Our target is UPF0235 protein EYQ54_06265 from a Myxococcales bacterium, or possibly one domain of it. The site combines a helix near its C-terminus, a loop near its N-terminus and a pair of arginines on nearby strands. The binder is a nanobody of 121 residues, and numbering is simply sequential along each chain.

Here is the target: MADFPIPKSSPPEPPSASALHVESGPDWVGFWIHVTPRARQERIRGCHGDALRVAVKEPPVGGKANRACQALLAQALGVPRAAIDLDPAARGRRKRVRAHGDPEQLRIRLGALAARARLG

And here is the starting nanobody: QVQLQESGGGLVQPGGSLRLSCAASGRISSSSAVSWFRQAPGKEREFVAVAALSSSRTFYADSVQGRFTVSRDDAKNTVYLQMNSLKPEDTAVYYCAIIQISSSGRFYFYWGQGTQVTVSS

A model of the two together, with the target as the first chain:
């Protein structure tokens, strides 16, 4: 064997972990979202703690914000709007989502949404 | 540990093409996905494309659909982003990333250092 000194590798950048947790079933995934109503732009903005950050323009009244979240999540995950269930009983901005479809596709898309960096 | 190295960026005129490479060193789980993100100055990092390593599934952002294509060379442990019909709004630093999902459902991200793409006349 060649006896080259192998320098200690520079520490690789440690993997960044999301606190976001995905629960998987046979035809669905489950995850938390944190909703910001009355936002200037509708966006999915990475994570807030263990929840995906979802900003919608609609006010938090009469189910308007929930329907806007359904639409935005459906588009981002590539499923029909009807495939997105939000728990209507959840209080406040933290909501449980179940998205129906191919779990592999959904996990991959969800991971890409969670990976969006926050500036600063 | 996994290290990622992007290459292939540069200056190109509108309508031109570039191919970015993302070479991985180290072990990558077959259940991982490789993704491309980009970040323009003063903007949030945005999703561009993702390819699952265990399948041929790919997904693209609407803004690049039909113009960008992900491909891979498993023998070289390398993923490519072919960028055609480039526009000035494609100007950004492009990052590759590995997305892993643990058995408990937690996401882990490994990021490359980025490569600059500038589309300008």
């Amino acid at each position: 064997m060649a006896d080259f000194p192998i320098p200690k590798s520079s520490p690789p950048e440690p993997p960044s972990a999301s606190a976001l947790h995905v629960e998987s079933g046979p035809d669905w995934v489950g995850f938390w979202i944190h909703v910001t109503p009355r936002a200037r732009q509708e966006r999915i903005r990475g994570c807030h703690g263990d929840a995906l950050r979802v900003a919608v323009k609609e006010p938090p009244v009469g189910g308007k914000a929930n329907r806007a979240c359904q639409a935005l999540l459906a588009q981002a995950l590539g499923v029909p709007r009807a495939a997105i269930d939000l728990d209507p009983a959840a209080r406040g901005r933290r909501k449980r989502v179940r998205a129906h479809g191919d779990p592999e596709q959904l996990r991959i898309r969800l991971g890409a949404l969670a990976a969006r960096a926050r500036l600063g | 540990q996994v290290q990622l190295q992007e290459s292939g960026g540069g200056l190109v005129q509108p309508g031109g093409s570039l191919r970015l490479s993302c070479a991985a060193s180290g072990r990558i789980s077959s259940s991982s996905a490789v993704s491309w993100f980009r970040q323009a100055p003063g903007k949030e990092r945005e999703f561009v494309a993702v390819a699952a390593l265990s399948s041929s599934r790919t997904f693209y952002a609407d803004s690049v659909q039909g113009r960008f294509t992900v491909s891979r060379d498993d023998a070289k442990n390398t993923v490519y982003l072919q960028m055609n019909s480039l526009k000035p709004e494609d100007t950004a630093v492009y990052y590759c990333a590995i997305i892993q999902i643990s058995s408990s459902g937690r996401f882990y991200f490994y990021w490359g250092q980025g490569t600059q793409v500038t589309v300008s006349s």

Every structure and every change in binding that follows was predicted by computation, and none was confirmed by measurement.

At the start, the nanobody's CDR1, CDR2 and framework lay against the target helix, which runs roughly from E104 to L119. Its CDR3 touched that helix too, and followed the target loop from P15 to V22.

We begin with R to L at position 106, in CDR3, which left the predicted interface far less stable. The arginine had hydrogen-bonded to the backbone of target S18, whereas leucine only rested against target A19. Trading a polar bond for a small greasy contact may have been costly here, and the starting design stayed in place.

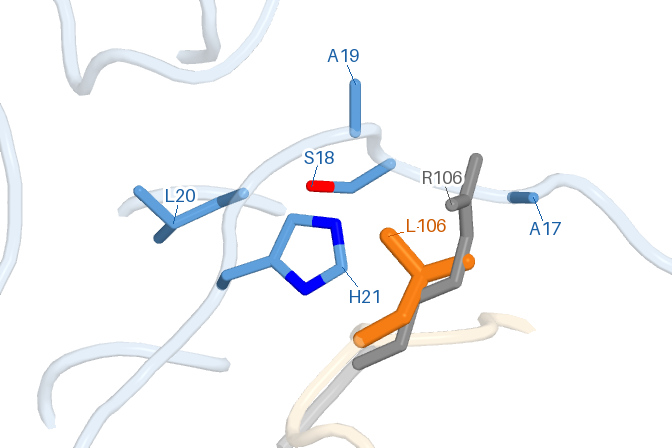
R to L at position 106 beside target A17 to H21, with the old side chain gray, the new one orange and target residues blue. Throughout, dashed lines are the polar contacts of just the one model drawn; the text counts only contacts that most of the models share.

Round two tried S to P at position 56, in CDR2, and this variant was predicted to engage the target about as strongly as the starting design. Neither residue made a lasting contact, which may explain why a rigid proline was tolerated. It was not kept.

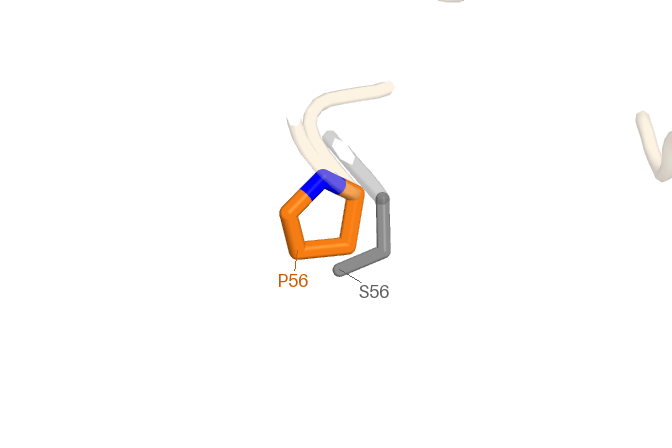
S to P at position 56, with no target residue near enough to draw.

Round three paired T to A at position 58, in CDR2, with R to L at position 106. Relative to the starting design, the pair probably bound better, by prediction. Leucine again gave up the hydrogen bond, but now lay against target S18, A19 and H21, while binder V50 reached target A112. Position 58 had no stable contact either way, so the contacts don't reveal how it changed the result from round one. Both mutations were carried forward.

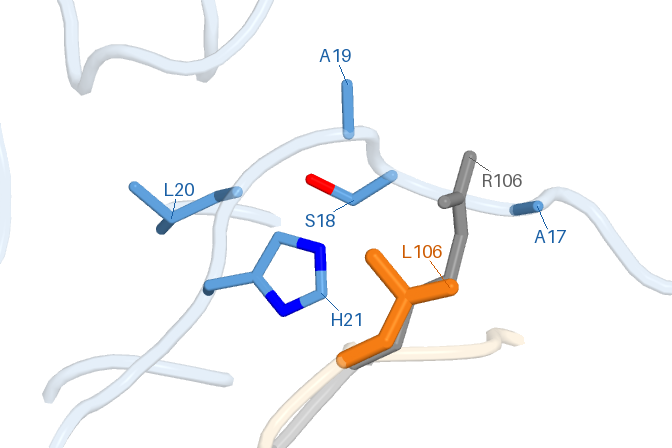
R to L at position 106, with target A17, S18, A19, L20 and H21.

Next came A to L at position 33, in CDR1, which made for a better predicted binder. Both side chains touched target I108, but the larger leucine presumably covered that hydrophobic residue more fully. Binder A52 joined in against I108, although binder S54 lost its hydrogen bond to target E104. This became the best design so far.

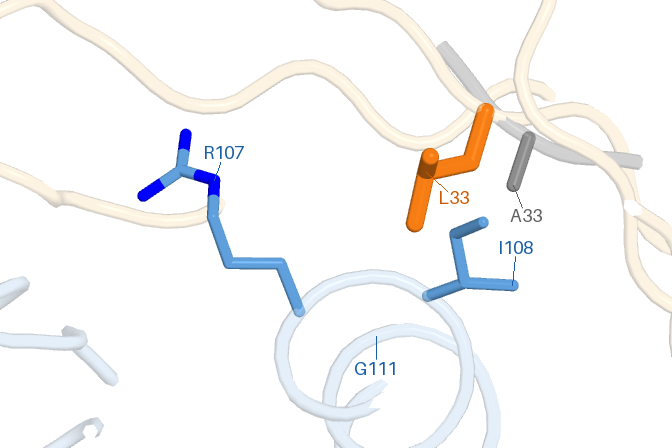
A to L at position 33, with target R107, I108 and G111.

Round five made F to M at position 109, in CDR3. Were it adopted, the target would be expected to be held far more weakly. The phenylalanine had bridged loop and helix, pairing its backbone with target S16 and contacting S18, A114, A115 and R118. Methionine retained only the two alanines, suggesting that a flexible chain could not replace the broad ring. The phenylalanine stayed.

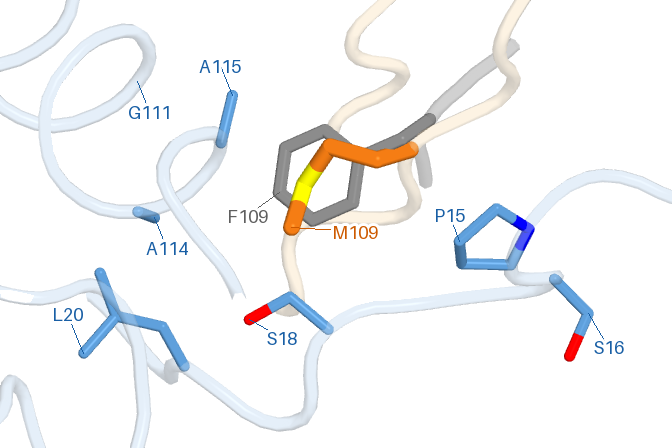
F to M at position 109, with target S16, S18, A114 and A115 among its neighbors.

With F to M at position 59, in CDR2, and F to Y at position 109 installed, the binder was predicted to be far inferior. Position 59 went from covering target Q105, I108 and R109 to touching R109 alone. The tyrosine hydrogen-bonded to the backbone of target G111 but lost R118, and the binder shifted. Either mutation could have been responsible, and neither was kept.

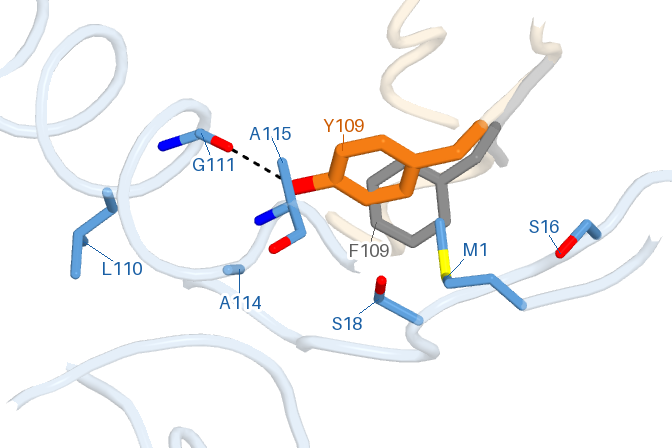
F to Y at position 109 near target S16, S18, G111, A114 and A115, with the old binder laid onto the new pose.

Round seven combined F to Q at position 107 and F to Q at position 109, and the modelled interface was far less stable. Binder F107 had sat among target L20, H21, V22, L110, G111 and A114, with its backbone bonded to S18 and L20. With both rings replaced by polar amides, the binder could not be placed reliably, so there are no new contacts to interpret. Losing so much hydrophobic surface was a likely cause, and the pair was dropped.

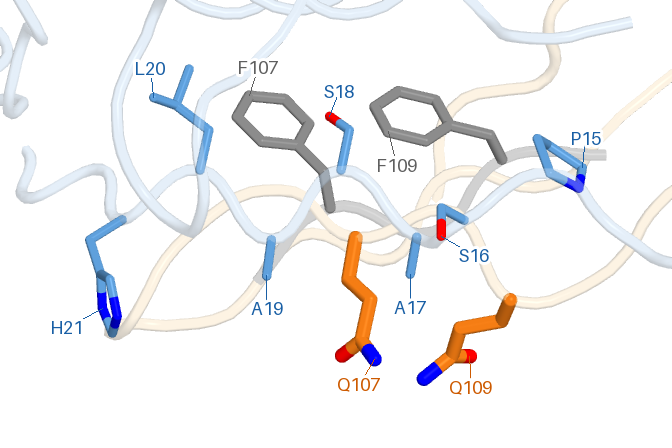
F to Q at positions 107 and 109, with the target loop from P15 to H21.

The variant with F to I at position 107 and Y to M at position 108 was computed to engage the target less strongly than the best design so far. Isoleucine kept the backbone pairing but no longer reached target H21, L110 or G111. Methionine added target P15 to the tyrosine's contact with A17. Thinner contact with the helix may have mattered, though the two effects can't be separated. Neither went forward.

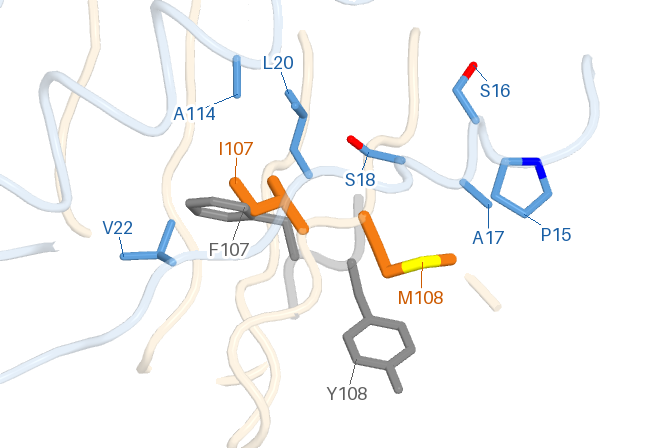
F to I at position 107 and Y to M at position 108, with target P15, A17, L20, V22 and A114.

Round nine tried S to K at position 35, in CDR1, with F to Y at position 107, and the prediction was that these probably bound far worse. The serine had only grazed target A112, while lysine bonded to the backbone of target G120. Tyrosine bonded to the backbone of target R107 but lost L20, L110 and A114, and the pose moved. New hydrogen bonds apparently did not repay the lost packing, and both mutations were set aside.

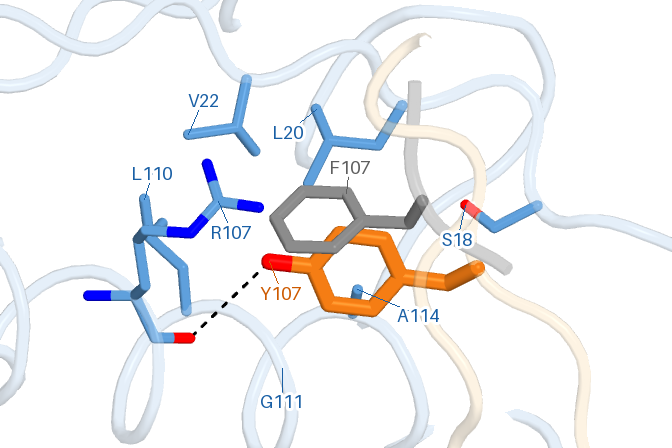
F to Y at position 107, with target L20, V22, R107, L110 and A114 among the residues around it.

Then I to T at position 101 and G to S at position 105, both in CDR3, made for a far worse predicted binder. Isoleucine had leaned on target R107, which the smaller, polar threonine hardly reached. Serine preserved the glycine's backbone bond to target V22, but binder F107 lost target L20, H21 and L110. The pair seems to have unsettled that ring, and was not retained.

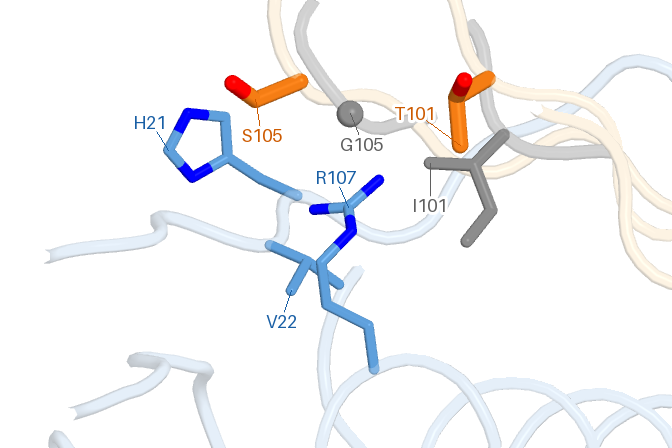
I to T at position 101 and G to S at position 105, with target H21, V22 and R107.

Round eleven was F to W at position 107, and adopting it would be expected to loosen the hold on the target. Tryptophan gained target R107 but lost H21, A114 and the bonds to S18. The pose shifted, and binder F109 lost its backbone bond to target S16. The double ring was perhaps too bulky for the space between loop and helix, so phenylalanine remained.

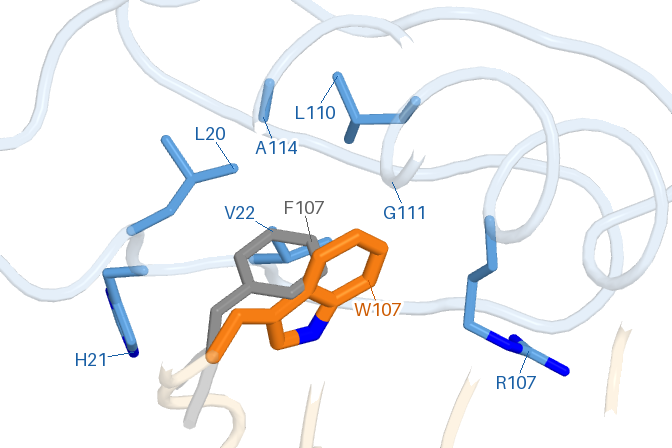
F to W at position 107, with target L20, V22, R107, L110 and G111 among its neighbors.

With G to N at position 105 in place, the binder was predicted to be inferior. The backbone bond to target V22 survived, but binder F107 lost target H21 and L110, as it had in the round with serine here. Glycine may allow a backbone shape that seats that ring well, and it stayed.

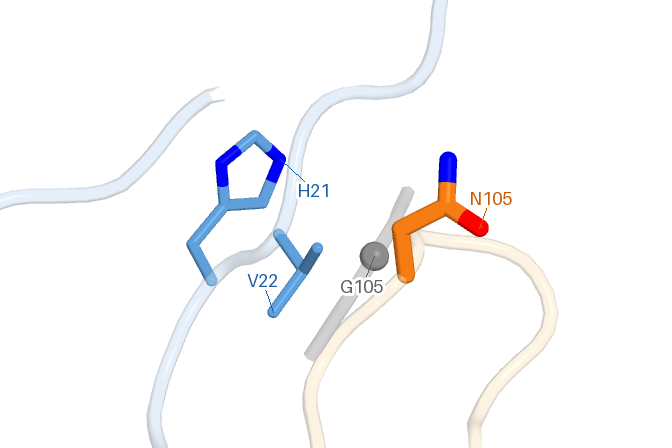
G to N at position 105, with target H21 and V22.

After S to L at position 35, the modelled interface was plausibly less stable. Leucine made real contact with target A112, which serine had only brushed. But the binder moved, its I99 lost target A115, and its framework R45 lost a hydrogen bond to target R116. The extra bulk may have nudged the helix away, and the mutation was dropped.

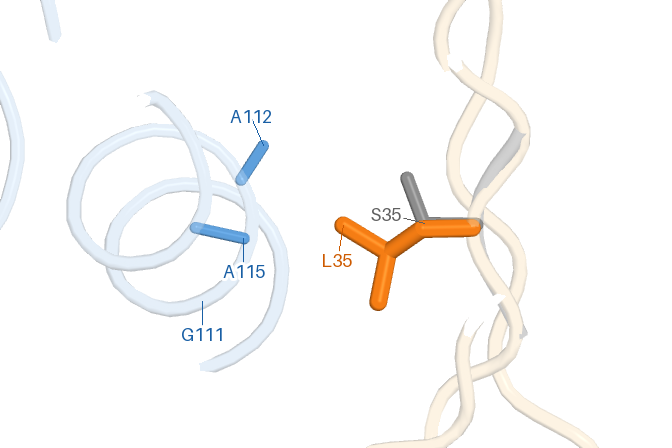
S to L at position 35 near target G111, A112 and A115, with the old binder laid onto the new pose.

The variant with L to I at position 106 was predicted to engage the target less strongly than the best design so far. Isoleucine added target H21 to the leucine's contact with A19. Elsewhere, binder I101 lost target R107, and binder E44 lost its salt bridge to target R45. The local contacts don't explain the decline. Leucine stayed.

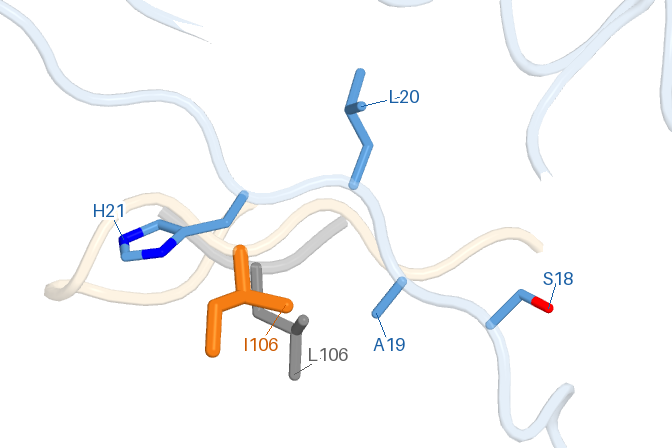
L to I at position 106, with target S18, A19, L20 and H21.

Round fifteen made I to D at position 99, in CDR3, which by prediction probably bound far worse. Isoleucine had rested on target G111 and A115. Aspartate instead formed a salt bridge with target R107, and in the shifted pose binder V50 and A52 lost contacts with the helix. A charge seems poorly suited to that nonpolar patch, even when it finds a partner, and it was not adopted.

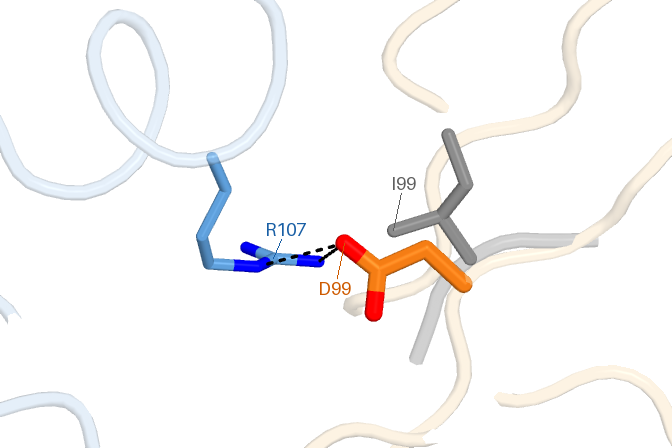
I to D at position 99 with target R107, the old binder laid onto the new pose.

Together, A to K at position 51, in CDR2, and F to L at position 107 left predicted binding about unchanged. The alanine had scarcely touched target I108, and lysine made no lasting contact. Leucine packed only against target L20 and V22, while binder F109 picked up L20, perhaps compensating. So a ring at 107 was not indispensable in this pairing, but the best design so far stood.

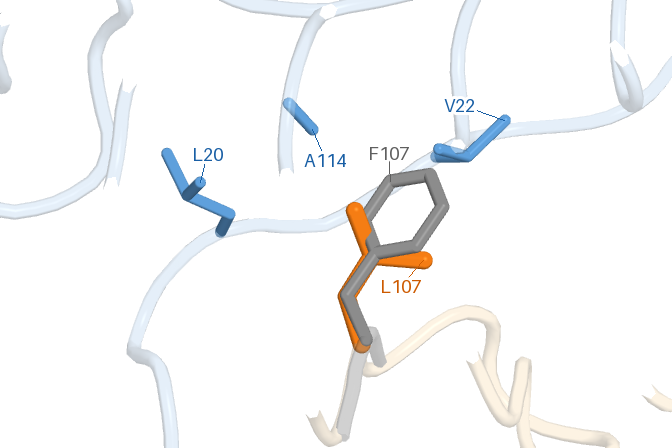
F to L at position 107 with target L20, V22 and A114, the old binder laid onto the new pose.

Round seventeen combined S to G at position 56 with F to W at position 107, and the target was expected to be held more weakly. Position 56 again had no steady partner. Tryptophan made the same contacts as in round eleven, with a shifted pose and binder F109 losing its bond to target S16. That fits the idea of excess bulk, and neither mutation was kept.

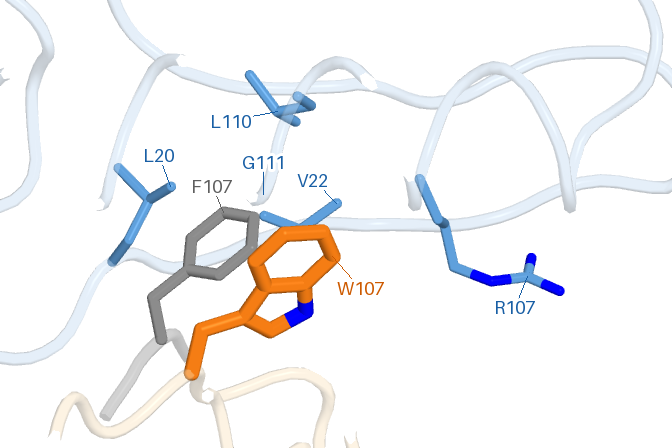
F to W at position 107 with target L20, V22, R107, L110 and G111, the old binder laid onto the new pose.

With L to V at position 33 and A to K at position 51 installed, the binder was predicted to be far inferior. Valine still touched target I108 and lysine found no partner, but the pose moved and binder E44 lost its salt bridges to target R45 and R116. The shorter valine may have covered I108 less well, though it was never tested alone. The pair was discarded.

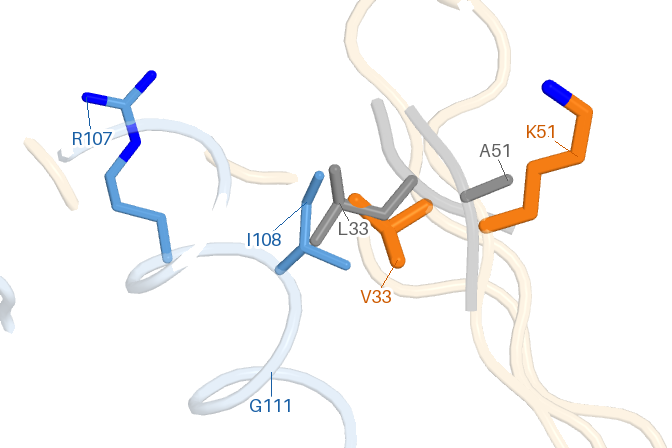
L to V at position 33 and A to K at position 51, with target R107, I108 and G111.

The best design overall was therefore the one from round four, carrying A to L at position 33, T to A at position 58 and R to L at position 106. It was predicted to bind far better than the start, with a confidently modelled interface.

Here is its sequence: QVQLQESGGGLVQPGGSLRLSCAASGRISSSSLVSWFRQAPGKEREFVAVAALSSSRAFYADSVQGRFTVSRDDAKNTVYLQMNSLKPEDTAVYYCAIIQISSSGLFYFYWGQGTQVTVSS

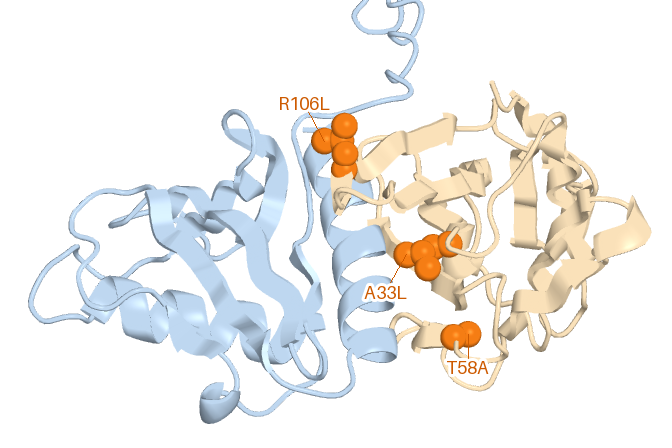
The final complex, with the target pale blue, the binder pale orange and the side chains that differ from the start as orange spheres.

So what does this target want? Along its helix, the predictions favor hydrophobic side chains, with binder L33 on target I108 and binder I99 on target G111 and A115, alongside binder F37, F47, V50 and F59. Between helix and loop, they favor phenylalanine at binder positions 107 and 109, with the CDR3 backbone paired to the target loop. Leucine at 107 did as well in one combination. They also favor glycine at 105, and leucine at 106 when accompanied by alanine at 58. At the edges, the model has binder E44 meeting target R43, R45 and R116, and binder R57 meeting target D102 and E104, though neither binder residue was varied.

The predictions argue against a negative charge at binder position 99, extra bulk at 35, tryptophan at 107, methionine at 109 and polar replacements for both CDR3 phenylalanines. Above all, they favor preserving the close nonpolar fit over adding a hydrogen bond or salt bridge that displaces it.